A binder for this site on a HicA-family addiction module toxin faces a mixed chemical problem. Hydrophobic side chains, which favor burial, lie among lysines and acidic residues, which need water or a polar partner.

Target sequence: MSIVPMVKPKELIKVLLKAGFKIIRQTGSHVRLERQFDRSIRVTVPIHNNDLPRRLLMDILKQAGLTVEKLKELL

Starting binder, a 124-residue nanobody: EVQLVESGGGVVQPGRSLRLSCAASGFTSKDDSTHWVRQAPGKGLEWIGNIGSKSATIYNPSLKSLVTISRDDSTNTLYLQMNSLRAEDTAIYYCAKVVLRLKDWLDYTYKIYWGKGTLVTVSS

Modelled complex:
Amino acid sequence: MSIVPMVKPKELIKVLLKAGFKIIRQTGSHVRLERQFDRSIRVTVPIHNNDLPRRLLMDILKQAGLTVEKLKELL
Amino acid sequence: EVQLVESGGGVVQPGRSLRLSCAASGFTSKDDSTHWVRQAPGKGLEWIGNIGSKSATIYNPSLKSLVTISRDDSTNTLYLQMNSLRAEDTAIYYCAKVVLRLKDWLDYTYKIYWGKGTLVTVSS
């Protein structure tokens, strides 16, 4: 298993945009994204200045269908 | 201008395999991606997967064991290999190119170029 990088929310959002997601809305301190062309694939990313907790990052990657290796490639 | 032409659709028997092609012309950039998308009769769009500028492939988790996306850079052609086809795989299959300009997470644009689609009918 690869080492999981420390990732800030805005960095993850950029990765998701590169991976084919689009921002649907920003509400309060969260951004909701859906996969381009498939509204059933959705993720929500909290916005703050700190690195995402590793568990939350991994949950978002799983929901997005991304691996840690893909995350590193798109960073 | 970007053009995408799908081919390889037709009538196939259940259990067979089929390879679709998407011939692309136009430009590439490091932030673009090309997608396979399908639409079954009476259904919404279903994303199959994409391949980015570095051949990084991402699949719809519900389909990833059934499909393989590949690219031949020398011919600028994207392929979708589908195995063990079922009646529910009957659909119009599109390729689409997403050209992303990303300055920042709230300062981005993209443009979508669609092919005309190719019909796959899975029928006994």

Every verdict on binding here comes from a computed assessment of a modelled structure, with nothing measured. Numbering is sequential along each chain, not by an antibody scheme. Residues belong to the binder unless marked as the target's.

## L102I and D104S

In CDR3, L102 rests against target K14 and K18, while D104 forms a salt bridge with that same K14. Introduced into this binder, L102I with D104S is a neutral change for predicted binding. Isoleucine keeps both lysine contacts and adds target L17, but serine only grazes target K14. The salt bridge may be dispensable, or the added packing may offset its loss. The starting design stays.

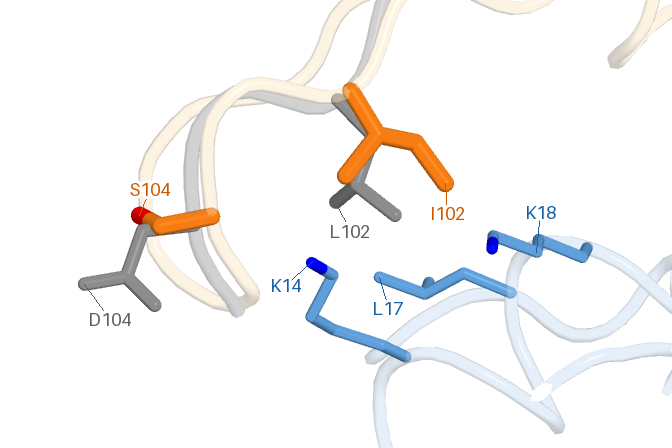
L102I and D104S near target K14, L17 and K18, with old side chains gray, new ones orange and target residues blue. The close-ups each come from a single predicted structure, whose polar contacts are dashed; the description keeps to bonds found in a majority of the models.

## A96R and L102E

This mutant puts charges at CDR3's A96, which touches target F37, and at L102, beside the target's lysines. The predicted binding call is a large loss. No reliable pose emerges, so contacts cannot explain it, though arginine might crowd the target's phenylalanine.

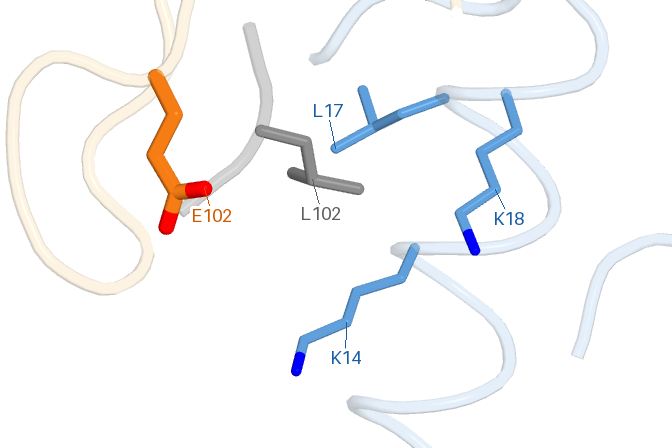
L102E laid onto the earlier design's pose, with target K14, L17 and K18.

## T34I and A56T

T34 in CDR1 has no stable target contact, and A56 in CDR2 just brushes target K70 and E73. Computationally, the mutant binds favorably compared with the start, becoming the best design so far. I34 still lacks a steady contact, while T56 meets both target residues and hydrogen-bonds to the glutamate. Threonine's methyl and hydroxyl plausibly suit this charged helix, although I34 could contribute indirectly.

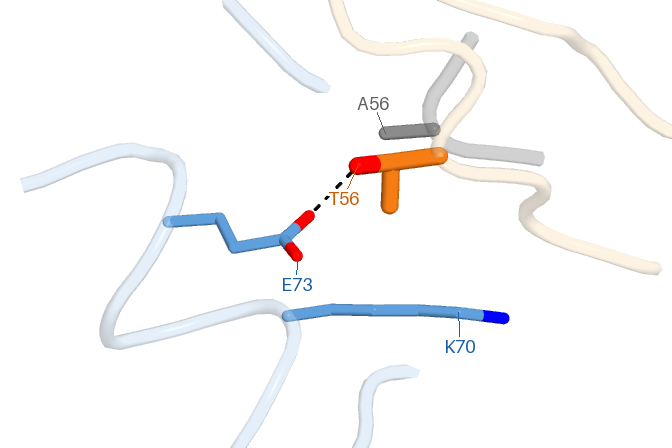
A56T with target K70 and E73.

## S33F and Y110L

CDR1's S33 lightly touches target K18, and CDR3's Y110 lies against target Q36. I'd call these replacements a predicted loser for binding. F33 adds no real contact despite its size, and L110 only skims target K22 and Q36. Both may leave hydrophobic surface without a partner.

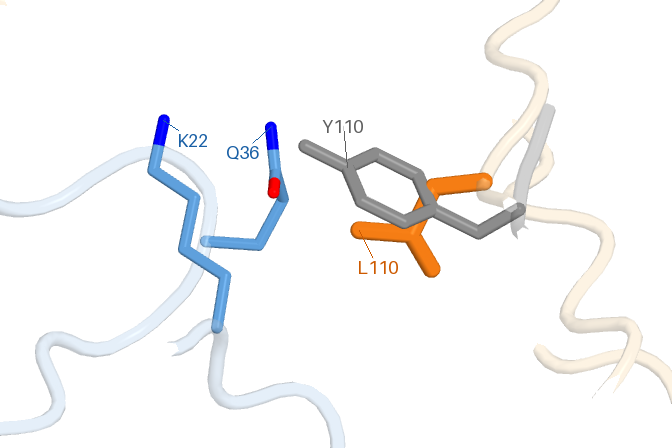
Y110L with target K22 and Q36.

## H35M and L102H

H35 in CDR1 contacts target F37, and L102 spans target K14 and K18. The double replacement compromises predicted affinity. M35 retains its contact, but H102 reaches only target K14. Framework W47 loses its hold on target D38 and I41, and K30 approaches the like-charged target K14. These costs may outweigh a new salt bridge from D31 to target K18.

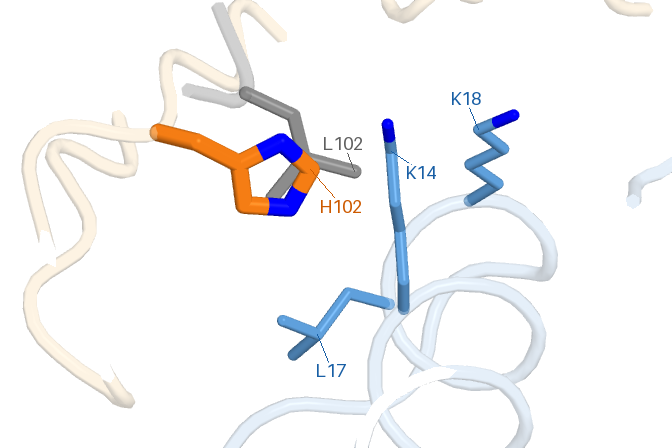
L102H with target K14, L17 and K18.

## H35Y and D104G

H35 sits against target F37, while D104 now only grazes target K14. In this binder, H35Y with D104G is a predicted setback. Y35 adds target Q36 and a hydrogen bond to the backbone of target G20, and G104 has no lasting contact. However, V98 leaves target F37 and W47 loses its backbone hydrogen bond to target D38, suggesting that the larger ring disturbs its neighbors.

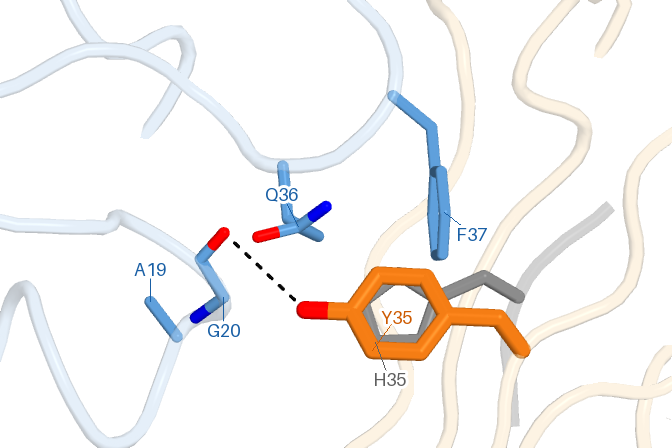
H35Y with target A19, G20, Q36 and F37.

## A96L and L102D

These replacements enlarge A96, next to target F37, and make L102 acidic, next to target K14 and K18. The computed binding call is a loss. L96 keeps its contact and D102 forms a salt bridge with target K14, but H35 parts from target F37 and W47 from target D38. New charge pairs apparently cannot repay the disrupted packing.

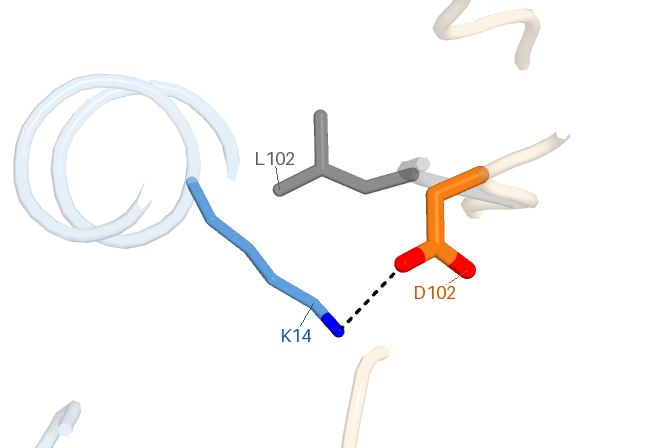
L102D with target K14, the old binder laid onto the new pose.

## D31E and S33W

Both D31 and S33 in CDR1 lie just within reach of target K18. In the model, this mutant binds unfavorably compared with the best design so far. W33 hydrogen-bonds to that lysine's backbone, while E31 has no steady partner. These contacts do not readily explain the loss.

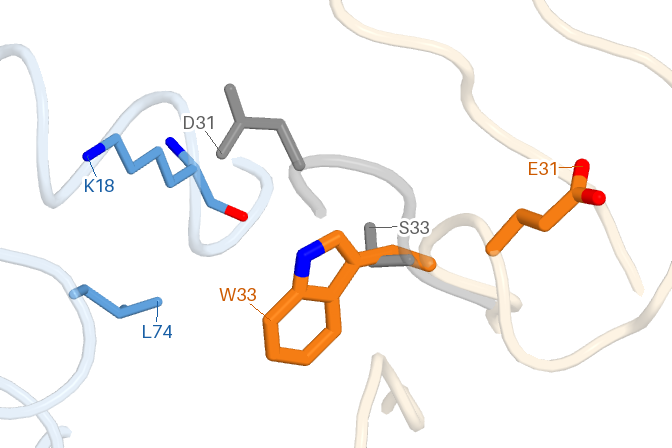
S33W and D31E with target K18 and L74.

## V98I and Y110D

Within CDR3, V98 touches target F37 and Y110 touches target Q36. I'd call this pair a predicted winner, and both replacements carry forward. I98 reaches both target residues, and D110 hydrogen-bonds to the glutamine, although Y108 loses its packing against target I23. Isoleucine's extra carbon may fill spare room, but the two effects are not separated.

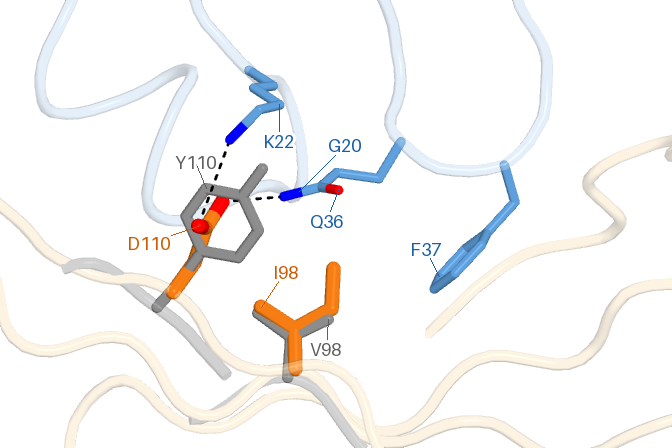
Y110D and V98I with target G20, K22, Q36 and F37.

## L106E and D110Y

CDR3's L106 scarcely meets target I23, while D110 hydrogen-bonds to target Q36. Together, the replacements spare predicted affinity without raising it, so neither is kept. E106 grazes target Q26, Y110 lies against target K22 and Q36, and Y108 regains its packing. Tyrosine's packing may be an even trade for aspartate's hydrogen bond.

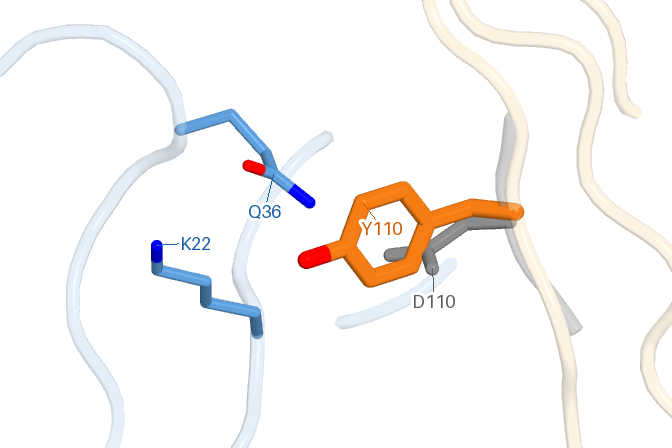
D110Y with target K22 and Q36.

## L102I and D110Y

L102 again starts against target K14 and K18, with D110 bonded to target Q36. Introduced together, these replacements are neutral for modelled binding, and the best design so far stands. I102 keeps both lysines and Y110 rests on the glutamine. Leucine and isoleucine probably serve alike against the lysines' hydrocarbon stems.

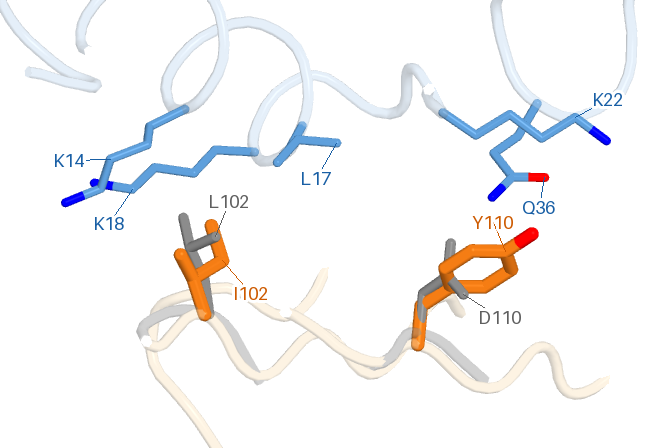
L102I and D110Y with target K14, L17, K18, K22 and Q36.

## S55G and D110Y

S55 in CDR2 has no consistent target contact, and D110 still bonds to target Q36. The predicted binding call is a gain, making this the best design so far. G55 makes no steady contact either, but T57 adds a hydrogen bond to target K70 as I58 leaves it. Y110 and Y108 recover their packing. Since D110Y appears in two neutral mutants, glycine may help by letting CDR2 settle differently, though it is never tested alone.

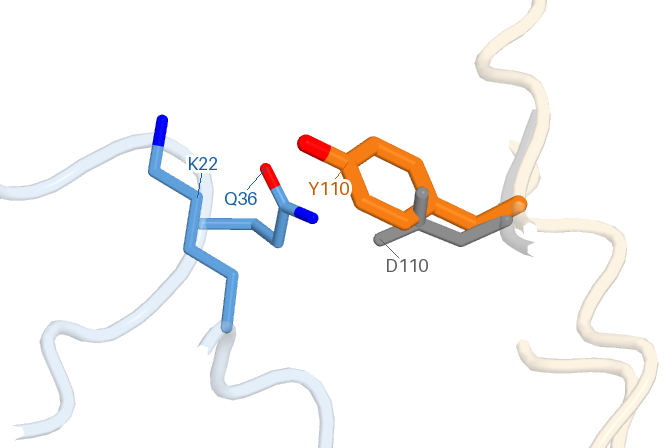
D110Y with target K22 and Q36.

## D31Q and I98L

D31 now leans on target K18, and I98 covers target Q36 and F37. Computationally, this mutant binds less favorably than the best design so far. Q31 loses its contact, L98 retains only target Q36, and T57 gives up its hydrogen bonds to target K70. Leucine branches farther from the backbone than isoleucine and may fit the phenylalanine less well.

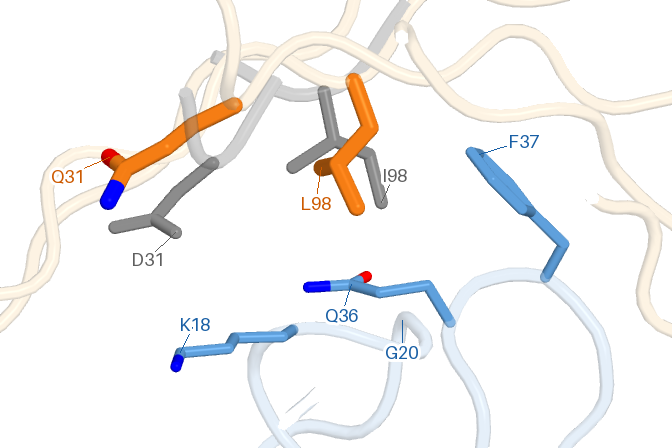
I98L and D31Q with target K18, G20, Q36 and F37.

## I98T and W105D

I98 meets target Q36 and F37, while CDR3's W105 nestles among target K10, I13, V31 and I47. I'd call this pair a predicted loser by a wide margin. T98 keeps only the phenylalanine, and D105 trades the tryptophan's packing for a salt bridge with target K10. Removing a large ring from a hydrophobic patch is a likely cost, though I98T may share the blame.

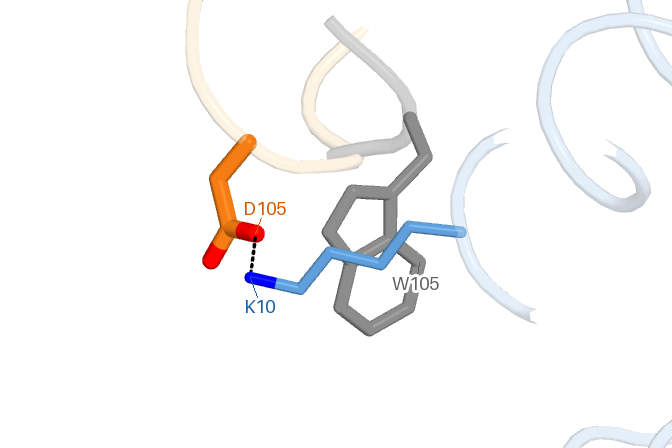
W105D with target K10, the old binder laid onto the new pose.

## T57I and Y110E

T57 hydrogen-bonds to target K70 through both backbone and side chain, and Y110 rests on target Q36. These replacements leave predicted affinity about the same and are not kept. I57 preserves the backbone bond, and E110 hydrogen-bonds to the glutamine, while Y108 loses its bond to the backbone of target I23. The gains and losses may roughly cancel.

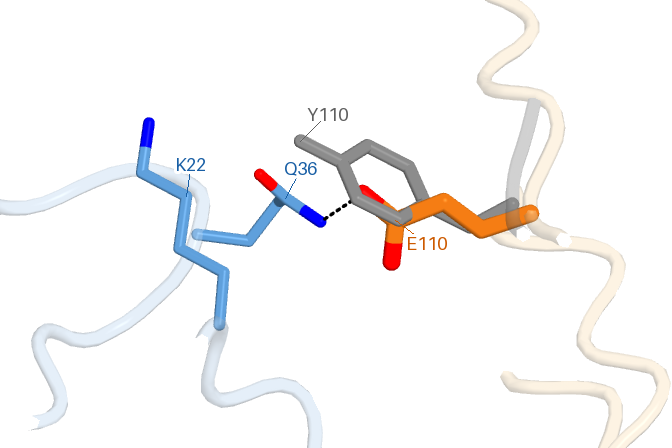
Y110E with target K22 and Q36.

## L102W and Y110E

L102 lies across target K14 and K18, and Y110 against target Q36. Introduced into this binder, the pair is a predicted setback. W102 contacts target K14 and L17 but misses target K18, and E110 again bonds to the glutamine. Because the previous mutant tolerates Y110E, tryptophan's bulk is a plausible but unproven cause.

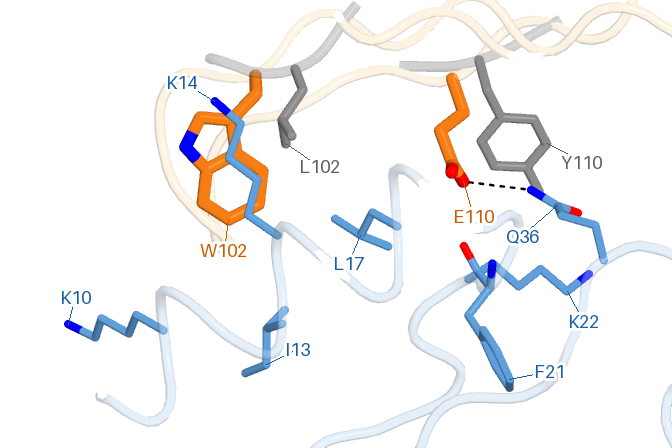
L102W and Y110E with target K10, I13, K14, L17, F21, K22 and Q36.

## T56S and L102I

T56 engages target K70 and E73, while L102 touches target K14 and K18. The computed binding call is no change, so neither replacement is kept. S56 hydrogen-bonds to both of threonine's partners as T57 releases target K70. Similarly, I102 gains target L17 as L100 loses it. Neighbors seem simply to exchange duties.

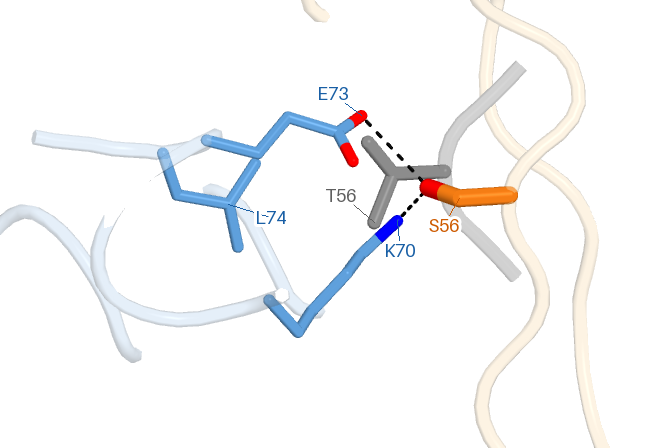
T56S with target K70, E73 and L74.

## What the target wants

The best design overall carries T34I, S55G, A56T and V98I, with tyrosine back at 110. Its interface is modelled with confidence, and it is predicted to bind far better than the start.

Final sequence: EVQLVESGGGVVQPGRSLRLSCAASGFTSKDDSIHWVRQAPGKGLEWIGNIGSKGTTIYNPSLKSLVTISRDDSTNTLYLQMNSLRAEDTAIYYCAKIVLRLKDWLDYTYKIYWGKGTLVTVSS

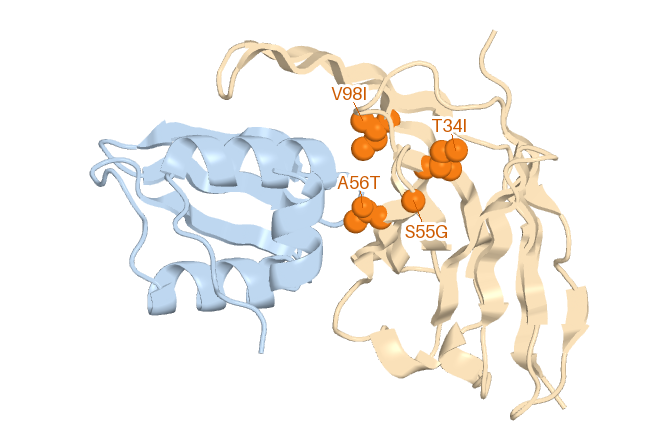
The whole final complex, target pale blue and binder pale orange, with side chains that differ from the start as orange spheres.

The predictions favor close packing in two places. Target F37 is enclosed by the binder's H35, A96, I98 and I112, along with framework V37, L45, W47 and W114. Histidine at 35, a small residue at 96 and isoleucine at 98 appear to suit this enclosure. The patch formed by target I13, V31 and I47 appears to want a large hydrophobic ring at 105.

Beside the target's charged helices, the models favor leucine or isoleucine at 102 and a small hydroxyl-bearing residue at 56, preceded by glycine. Position 110 accepts tyrosine or an acidic side chain able to hydrogen-bond to target Q36.

Mutants with bulky residues at 33 or 96, longer side chains at 31, acidic or aromatic residues at 102, or aspartate at 105 all fare worse, although paired replacements make each attribution tentative. Above all, the predictions argue against trading hydrophobic packing for a salt bridge to a nearby lysine.